# Side-chain swaps in a minibinder against a Chlorophyta RNA methyltransferase

The starting design was a helical, 69-residue minibinder modelled against an RNA methyltransferase from Chlorophyta, whose sequence here may represent a single domain.

Target sequence: MNIKIISVSKENSKGATLFAKELLEKLERYAPVSSITVKPNPRNSLDPAVQRETEGERVLKALDPRDFVVVLDERGKELRSEDLADLVAAAGDEGRPLAFCIGGPYGHSDAVRARADRMLRMSAMVLNHQASFGHGASVALVVLLEQLYRAWTILRGVPYHH

Starting binder: SIVEVFMTLFDRFYERAKKEPEALEFLEELFAVFTSEKFVKGLSEEERKISREKAKEMKARIEELKKQQ

In silico complex, binder last:
């Protein structure tokens, strides 16, 4: 089973890159996980609706029609490690790839939300709005990777260490 | 809970931040998000009580790391 994470974000900080790499290495023993970064529009003065639509088109191009698409959005159900473990197990049983979408500073387009098979909320979905400060989107990726790691330890019955 | 996830991430990389400025910088990013108004608004009242205590701990540990730099 393949897991794909699509993030609309500026260039990640060196720290975020470091932590994401380490978490991806930990996850490798359980499943292939890849992280794809879609850059936001370079001019923040554009109409937010246009920004959302343009970024959404890029997100949709990174998705495969067969993907089970989880959109991380403030409107979604709160993401818990146990719920994420159930999702991963169900996708594995069906042989369906999982795709997680982390939005940019303007949120997700209507088209991306319509594509979603599930909408979930990390309590820190405010992270999408903080991407403009250079740390919000990077934190969201690292938090999601940690949640996935925790989910896999649940599925394997392995102790989760702090 | 999301509070536990943040604390786990902080603890996971704390030792590395003693030697690597990039790791310390990211712990500061975690702290900034953890204490932001929007993140706190997303927490239950019980979680907010815990987060305030944990924020004090995170701040103290970051300041300790900065003294060692």
């Amino acid at each position: 089973m393949n897991i794909k994470i699509i993030s609309v974000s500026k260039e990640n900080s060196k720290g975020a890159t470091l932590f994401a790499k380490e978490l991806l290495e930990k996850l490798e023993r359980y499943a292939p996980v890849s992280s794809i970064t879609v850059k936001p529009n370079p001019r923040n003065s554009l109409d937010p609706a246009v920004q959302r639509e343009t970024e959404g088109e890029r997100v949709l191009k990174a998705l495969d029609p067969r993907d089970f698409v989880v959109v991380l959005d403030e409107r979604g159900k709160e993401l818990r490690s146990e719920d994420l473990a159930d999702l991963v197990a169900a996708a594995g049983d069906e042989g369906r790839p999982l795709a997680f979408c982390i939005g940019g500073p303007y949120g997700h387009s209507d088209a991306v939300r319509a594509r979603a098979d599930r909408m979930l909320r990390m309590s820190a979905m405010v992270l999408n709005h903080q991407a403009s400060f250079g740390h919000g989107a990077s934190v969201a990726l690292v938090v999601l990777l940690e949640q996935l790691y925790r989910a896999w330890t649940i599925l394997r019955g392995v102790p989760y260490h702090h | 809970s999301i509070v536990e996830v943040f604390m786990t991430l902080f603890d996971r990389f704390y030792e590395r931040a003693k030697k690597e400025p990039e790791a310390l910088e990211f712990l500061e990013e975690l702290f900034a998000v953890f204490t932001s108004e929007k993140f706190v608004k997303g927490l239950s009242e019980e979680e907010r009580k815990i987060s305030r205590e944990k924020a004090k701990e995170m701040k103290a540990r970051i300041e300790e790391l900065k003294k060692q730099q």

Binder helix 1 lay across target Val139, Val142 and Val143, with salt bridges to target Glu22, Glu146 and Arg150. Helix 2 met the target around Lys14, Phe19, His135 and Val139, and helix 3 reached target Ser123. All structures and binding effects reported here came from computational prediction, not measurement.

Each round modified the best design so far, called the reference. Residues below belong to the binder unless labelled as the target's.

## The flanks of target Phe19

Round 1 made E22W in helix 2, where Glu22 rested against target Lys14. The swap was predicted to be affinity-neutral. Trp22 kept that contact and added target Gly15 and Leu18, but covering more of this edge apparently offered little.

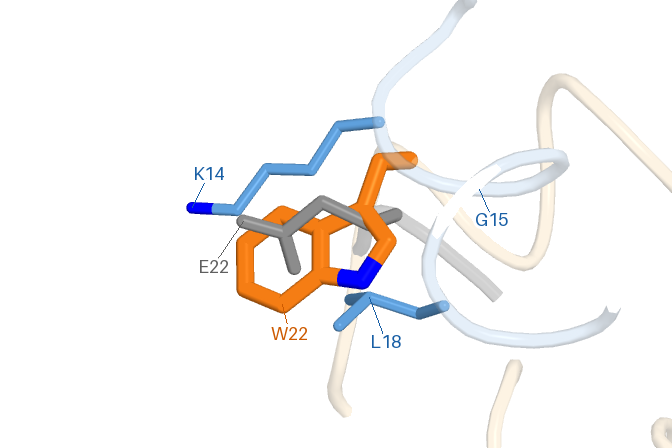
E22W near target Lys14, Gly15 and Leu18, with the old side chain gray, the new one orange and target residues blue. In every panel, a dashed line is a polar contact in that particular model; a bond that most other predictions lack is treated as absent in the text.

Round 2 introduced R12F in helix 1. Arg12 formed a salt bridge with target Glu146 while lying near the like-charged target Lys26. Predicted affinity worsened. Phe12 met target Phe19 and His162, which probably did not repay the lost charge pair.

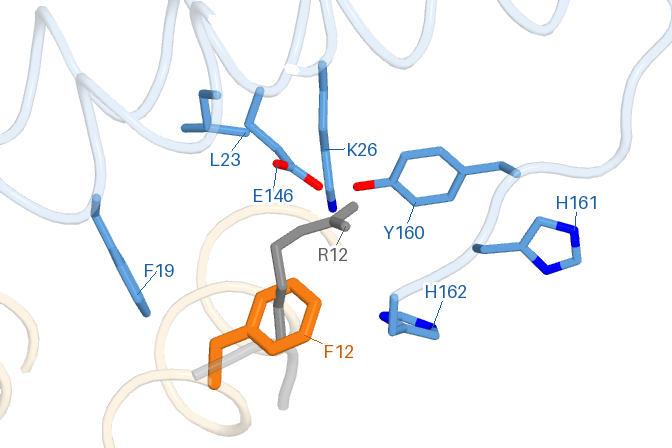
R12F among target Phe19, Lys26, Glu146 and His162.

Round 3 tested F13M+K38E. Phe13 lay against target Phe19 and Glu22, and Lys38, in helix 3, grazed target His129. The pair had essentially no effect on modelled binding. Met13 retained only target Phe19, while Glu38 reached target Leu127. The swaps may have been individually neutral or may have offset each other.

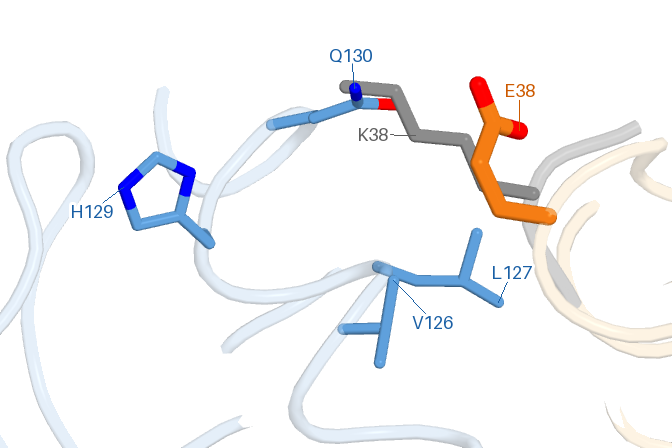
K38E beside target Val126, Leu127, His129 and Gln130.

## Target Val139 and the C-terminal loop

Round 4 combined T8M+V33S. Thr8 touched target Tyr160 and His162, and Val33 sat on target Val139. This binder was predicted to bind more weakly than the reference. Met8 kept only target Tyr160, and Ser33 contacted target Leu127 instead of the valine. Lost nonpolar packing was a plausible cause, although neither swap was isolated.

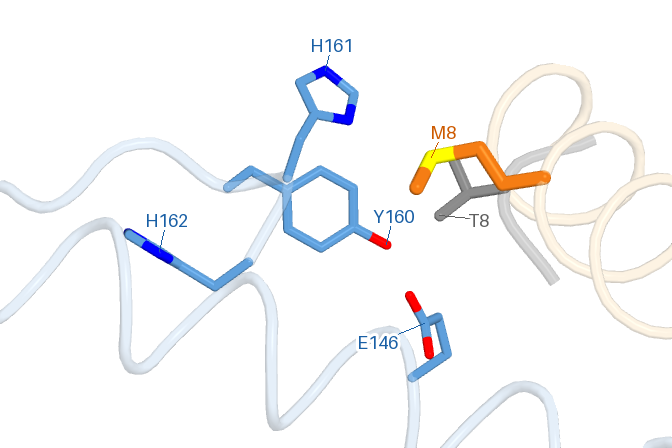
T8M near target Glu146, Tyr160, His161 and His162.

Round 5 made S1D+L30K. The N-terminal Ser1 had marginal contact with target Arg150, as did Leu30 of helix 2 with target Val139. Relative to the reference, computed binding deteriorated sharply. The binder could not be placed reliably, so no contacts explained the result. One possibility was that lysine disrupted hydrophobic packing that held helix 2 in position.

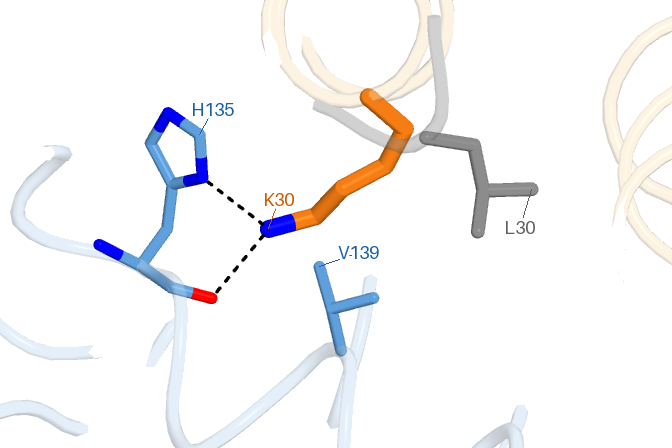
L30K with target His135 and Val139.

## Helix 1 against target Phe19 and Glu22

Round 6 applied F13L, still on the starting design, replacing the ring that touched target Phe19 and Glu22. Predicted binding moved upward, and the swap was carried forward. Leu13 kept target Phe19, which gained contacts with Leu9 and Arg12 and lost one with Ala23. Leucine's compact, branched shape may have let helix 1 settle around that ring. Smaller size alone was not an established explanation, since methionine had brought no gain alongside K38E.

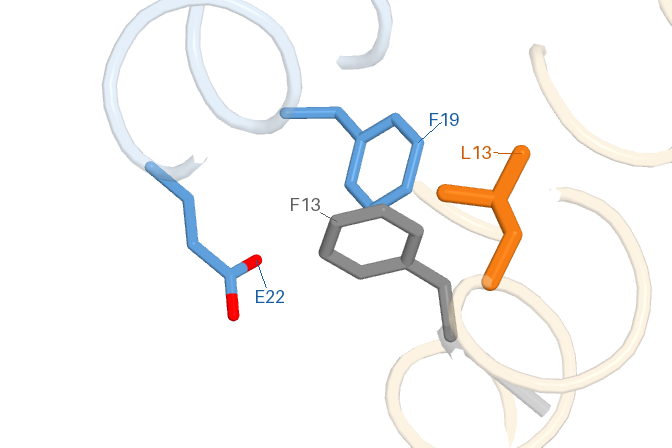
F13L beside target Phe19 and Glu22.

Round 7 tested R16T+V33A. Arg16 was salt-bridged to target Glu22, and Val33 rested on target Val139. The pair was predicted to be affinity-enhancing and joined F13L in the reference. Thr16 lay against target Glu22 and hydrogen-bonded to it, Ala33 met target Leu127, and Glu20 gained target Leu18. A short polar side chain may have allowed a closer fit, but the two contributions were not separated.

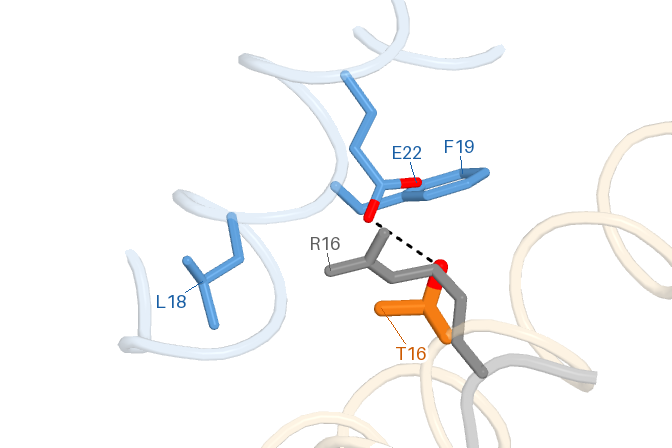
R16T facing target Leu18, Phe19 and Glu22.

## Helix 3 and the interface edges

Round 8 introduced F39Y in helix 3, where Phe39 touched target Ser123. Modelled affinity worsened. Tyr39 held the same contact. Elsewhere, Phe26 lost target Phe19, Ala32 gained target Phe133, and Ser1 formed a backbone hydrogen bond to target Arg150. The local contacts did not explain the decline, though the added hydroxyl may have disturbed the binder's own packing.

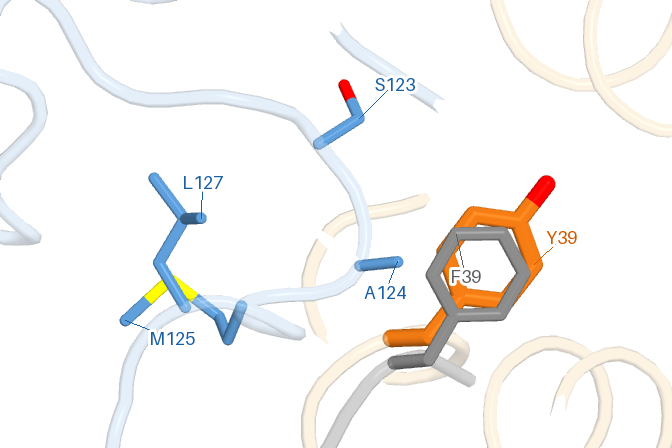
F39Y near target Ser123, Ala124, Met125 and Leu127.

Round 9 paired T16D+E22Y. Thr16 hydrogen-bonded to target Glu22, while the binder's own Glu22 touched target Lys14. The swaps left predicted binding about the same and were not retained. Asp16 put a negative charge near the target glutamate, and Tyr22 spread over target Lys14, Gly15 and Leu18, as tryptophan had. Any repulsion was presumably small or compensated.

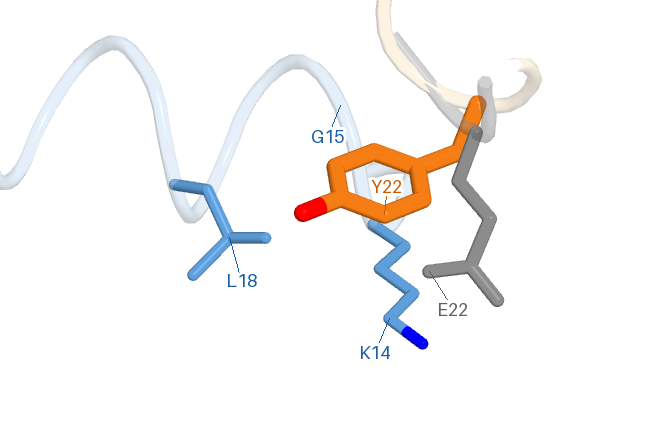
E22Y beside target Lys14, Gly15 and Leu18.

Round 10 evaluated A33V+K38I. Ala33 contacted target Leu127, and Lys38 now lay against target Val126 and Gln130. This binder was expected to bind more strongly than the reference and replaced it. The restored Val33 regained target Val139, whereas Ile38 only brushed target Ala124. Ile2 also gained target Ser123, and Val5 traded target Gln147 for target Arg150. Valine-to-valine packing was a plausible benefit, but an indirect effect of Ile38 remained possible.

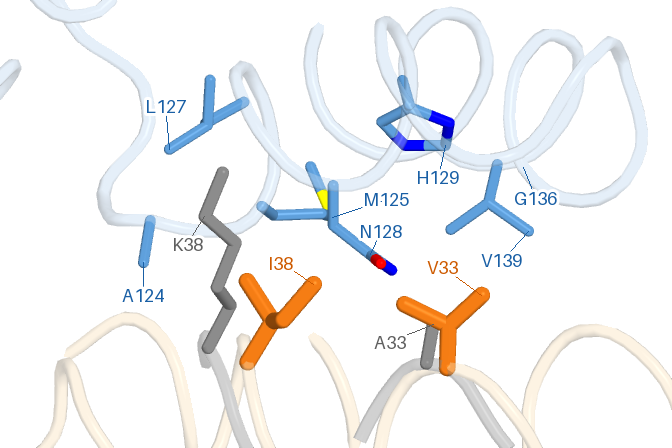
A33V+K38I with target Ala124, Leu127, His129 and Val139.

## The hydrophobic centre

Round 11 made L9T+F26H. Leu9 touched target Phe19, Val142, Val143 and Glu146, and Phe26 sat among target Gly15, Ala16, Phe19, Ser138, Val139 and Val142. Computed binding deteriorated greatly relative to the reference. Thr9 reached only target Phe19, while His26 kept all the former neighbours. Both side chains probably suited this largely nonpolar surface poorly, although their shares of the loss were unknown.

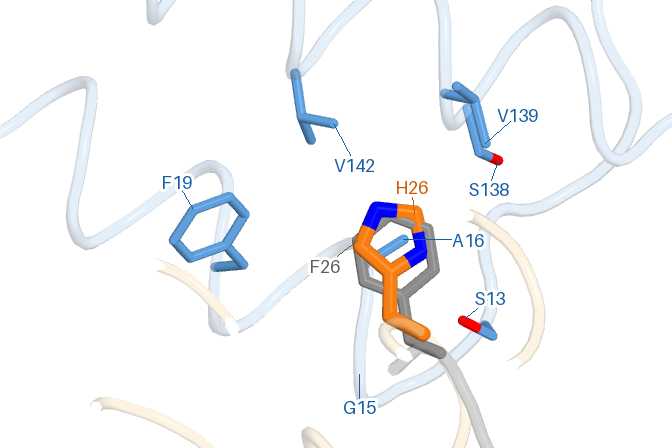
F26H among target Gly15, Ala16, Phe19, Ser138, Val139 and Val142.

Round 12 tested L9Y+L13I, changing the same central Leu9 along with Leu13, its neighbour on target Phe19. Predicted binding moved steeply downward. No dependable bound arrangement emerged. Tyrosine may have been too bulky or polar for position 9, but isoleucine could also have contributed.

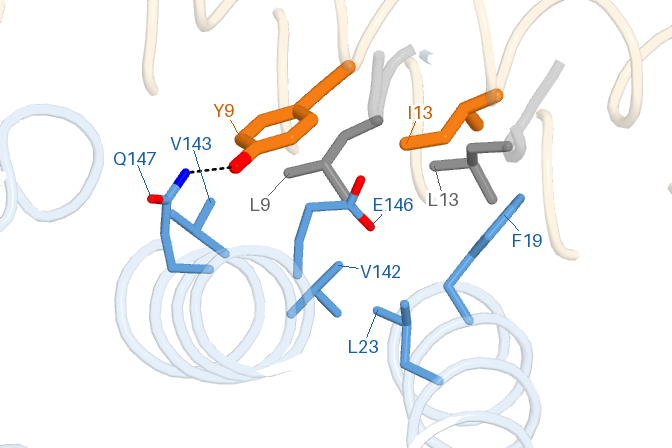
L9Y+L13I near target Phe19, Leu23, Val142, Val143 and Glu146.

## The polar rim

Round 13 combined T8F+R12Y. Thr8 touched target His162, while Arg12 bridged to target Glu146 and lay along target Phe19, Lys26 and His162. The pair was predicted to be strongly affinity-reducing. Phe8 met target Tyr160 and His161, and Tyr12 kept target His162 and hydrogen-bonded to target Glu22. The salt bridge disappeared and Phe6 left target Val139, losses that probably outweighed the new contacts.

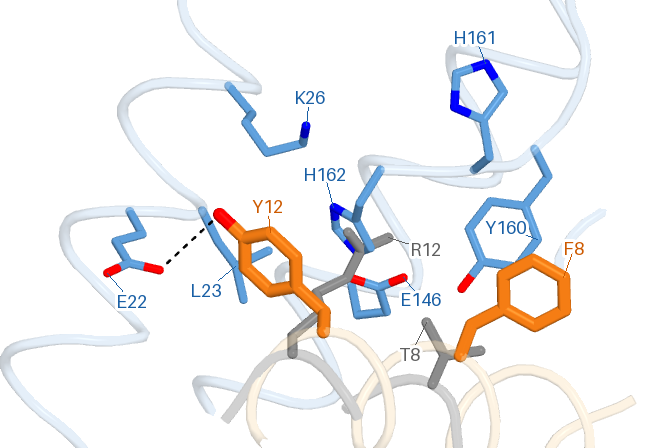
T8F+R12Y with target Glu22, Glu146, Tyr160, His161 and His162.

Round 14 introduced T8V+T16L, replacing the threonines that contacted target His162 and Glu22, respectively. Modelled affinity was maintained, and the reference stood. Val8 touched target Tyr160, and Leu16 covered target Leu18, Phe19 and Glu22. Added nonpolar contact may have balanced the lost hydrogen bond at position 16.

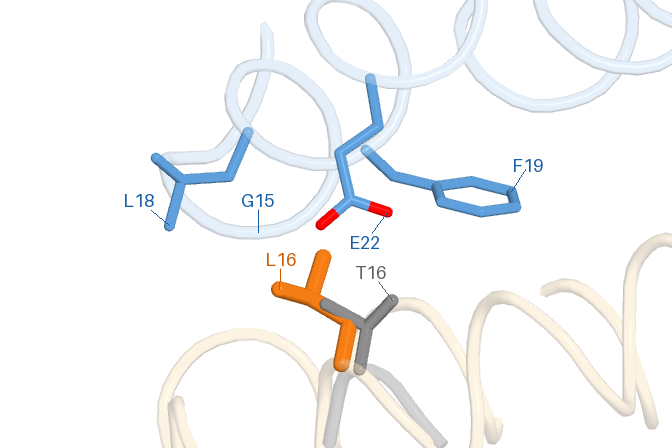
T16L beside target Gly15, Leu18, Phe19 and Glu22.

Round 15 made R12L+E22W, exchanging the arginine paired with target Glu146 and the glutamate resting on target Lys14. The swaps greatly weakened predicted binding. The binder shifted, leaving Leu12 on target Phe19 alone and Trp22 on target Gly15 and Phe19, while Phe6 again lost target Val139. Because E22W had been neutral in the starting design, removal of Arg12 was the likelier cause.

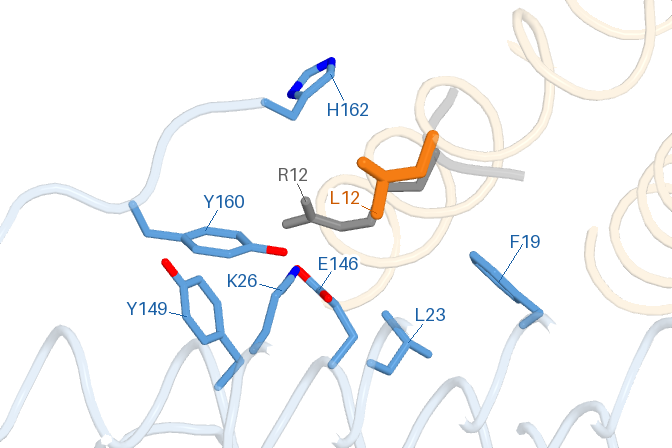
R12L among target Phe19, Lys26, Glu146 and His162.

Round 16 evaluated L13I+E29S. Leu13 touched target Phe19, while Glu29 lay against target His135 and Val139 and hydrogen-bonded to the backbone of target Gly136. This binder was predicted to bind more weakly than the reference. Ser29 lost the hydrogen bond and only skimmed its neighbours. Ile13 kept target Phe19, but Leu9 and Arg12 lost it. Either serine's short reach or isoleucine's different branching could have been responsible.

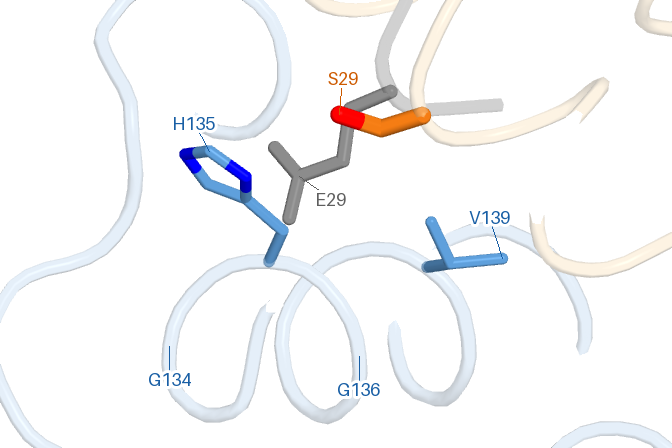
E29S near target Gly134, His135, Gly136 and Val139.

## The interface as a whole

The best design, from round 10, carried F13L+R16T+K38I. Its predicted binding was far better than that of the start, and its interface was modelled with confidence.

Final binder: SIVEVFMTLFDRLYETAKKEPEALEFLEELFAVFTSEIFVKGLSEEERKISREKAKEMKARIEELKKQQ

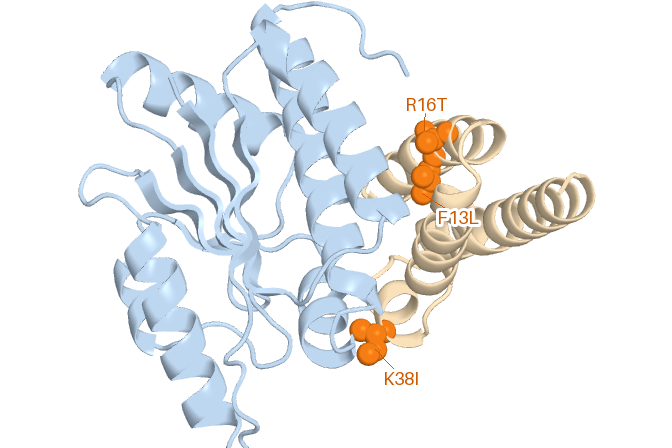
The final complex, with the target pale blue, the binder pale orange and side chains that differ from the start as orange spheres.

The predictions favored a nonpolar centre, with Phe6, Leu9, Leu13, Phe26 and Val33 covering target Phe19, Val139, Val142 and Val143. Leucine's advantage over phenylalanine at position 13 was isolated by a single swap. Evidence for positions 9, 26 and 33 came from pairs, and Phe6 was never varied.

Around that centre, they favored arginine at position 12 to pair with target Glu146, since every variant lacking it fared worse. More tentatively, they favored a glutamate at position 29, long enough to reach the backbone of target Gly136. Thr16 and Ile38 each arrived in a beneficial pair, although position 16 also tolerated aspartate or leucine in combination with other swaps.

The predictions argued against polar or oversized replacements in the centre, tyrosine at position 39, and the added charges of S1D+L30K. Aromatic residues at binder position 22 enlarged the contact patch without improving predicted affinity.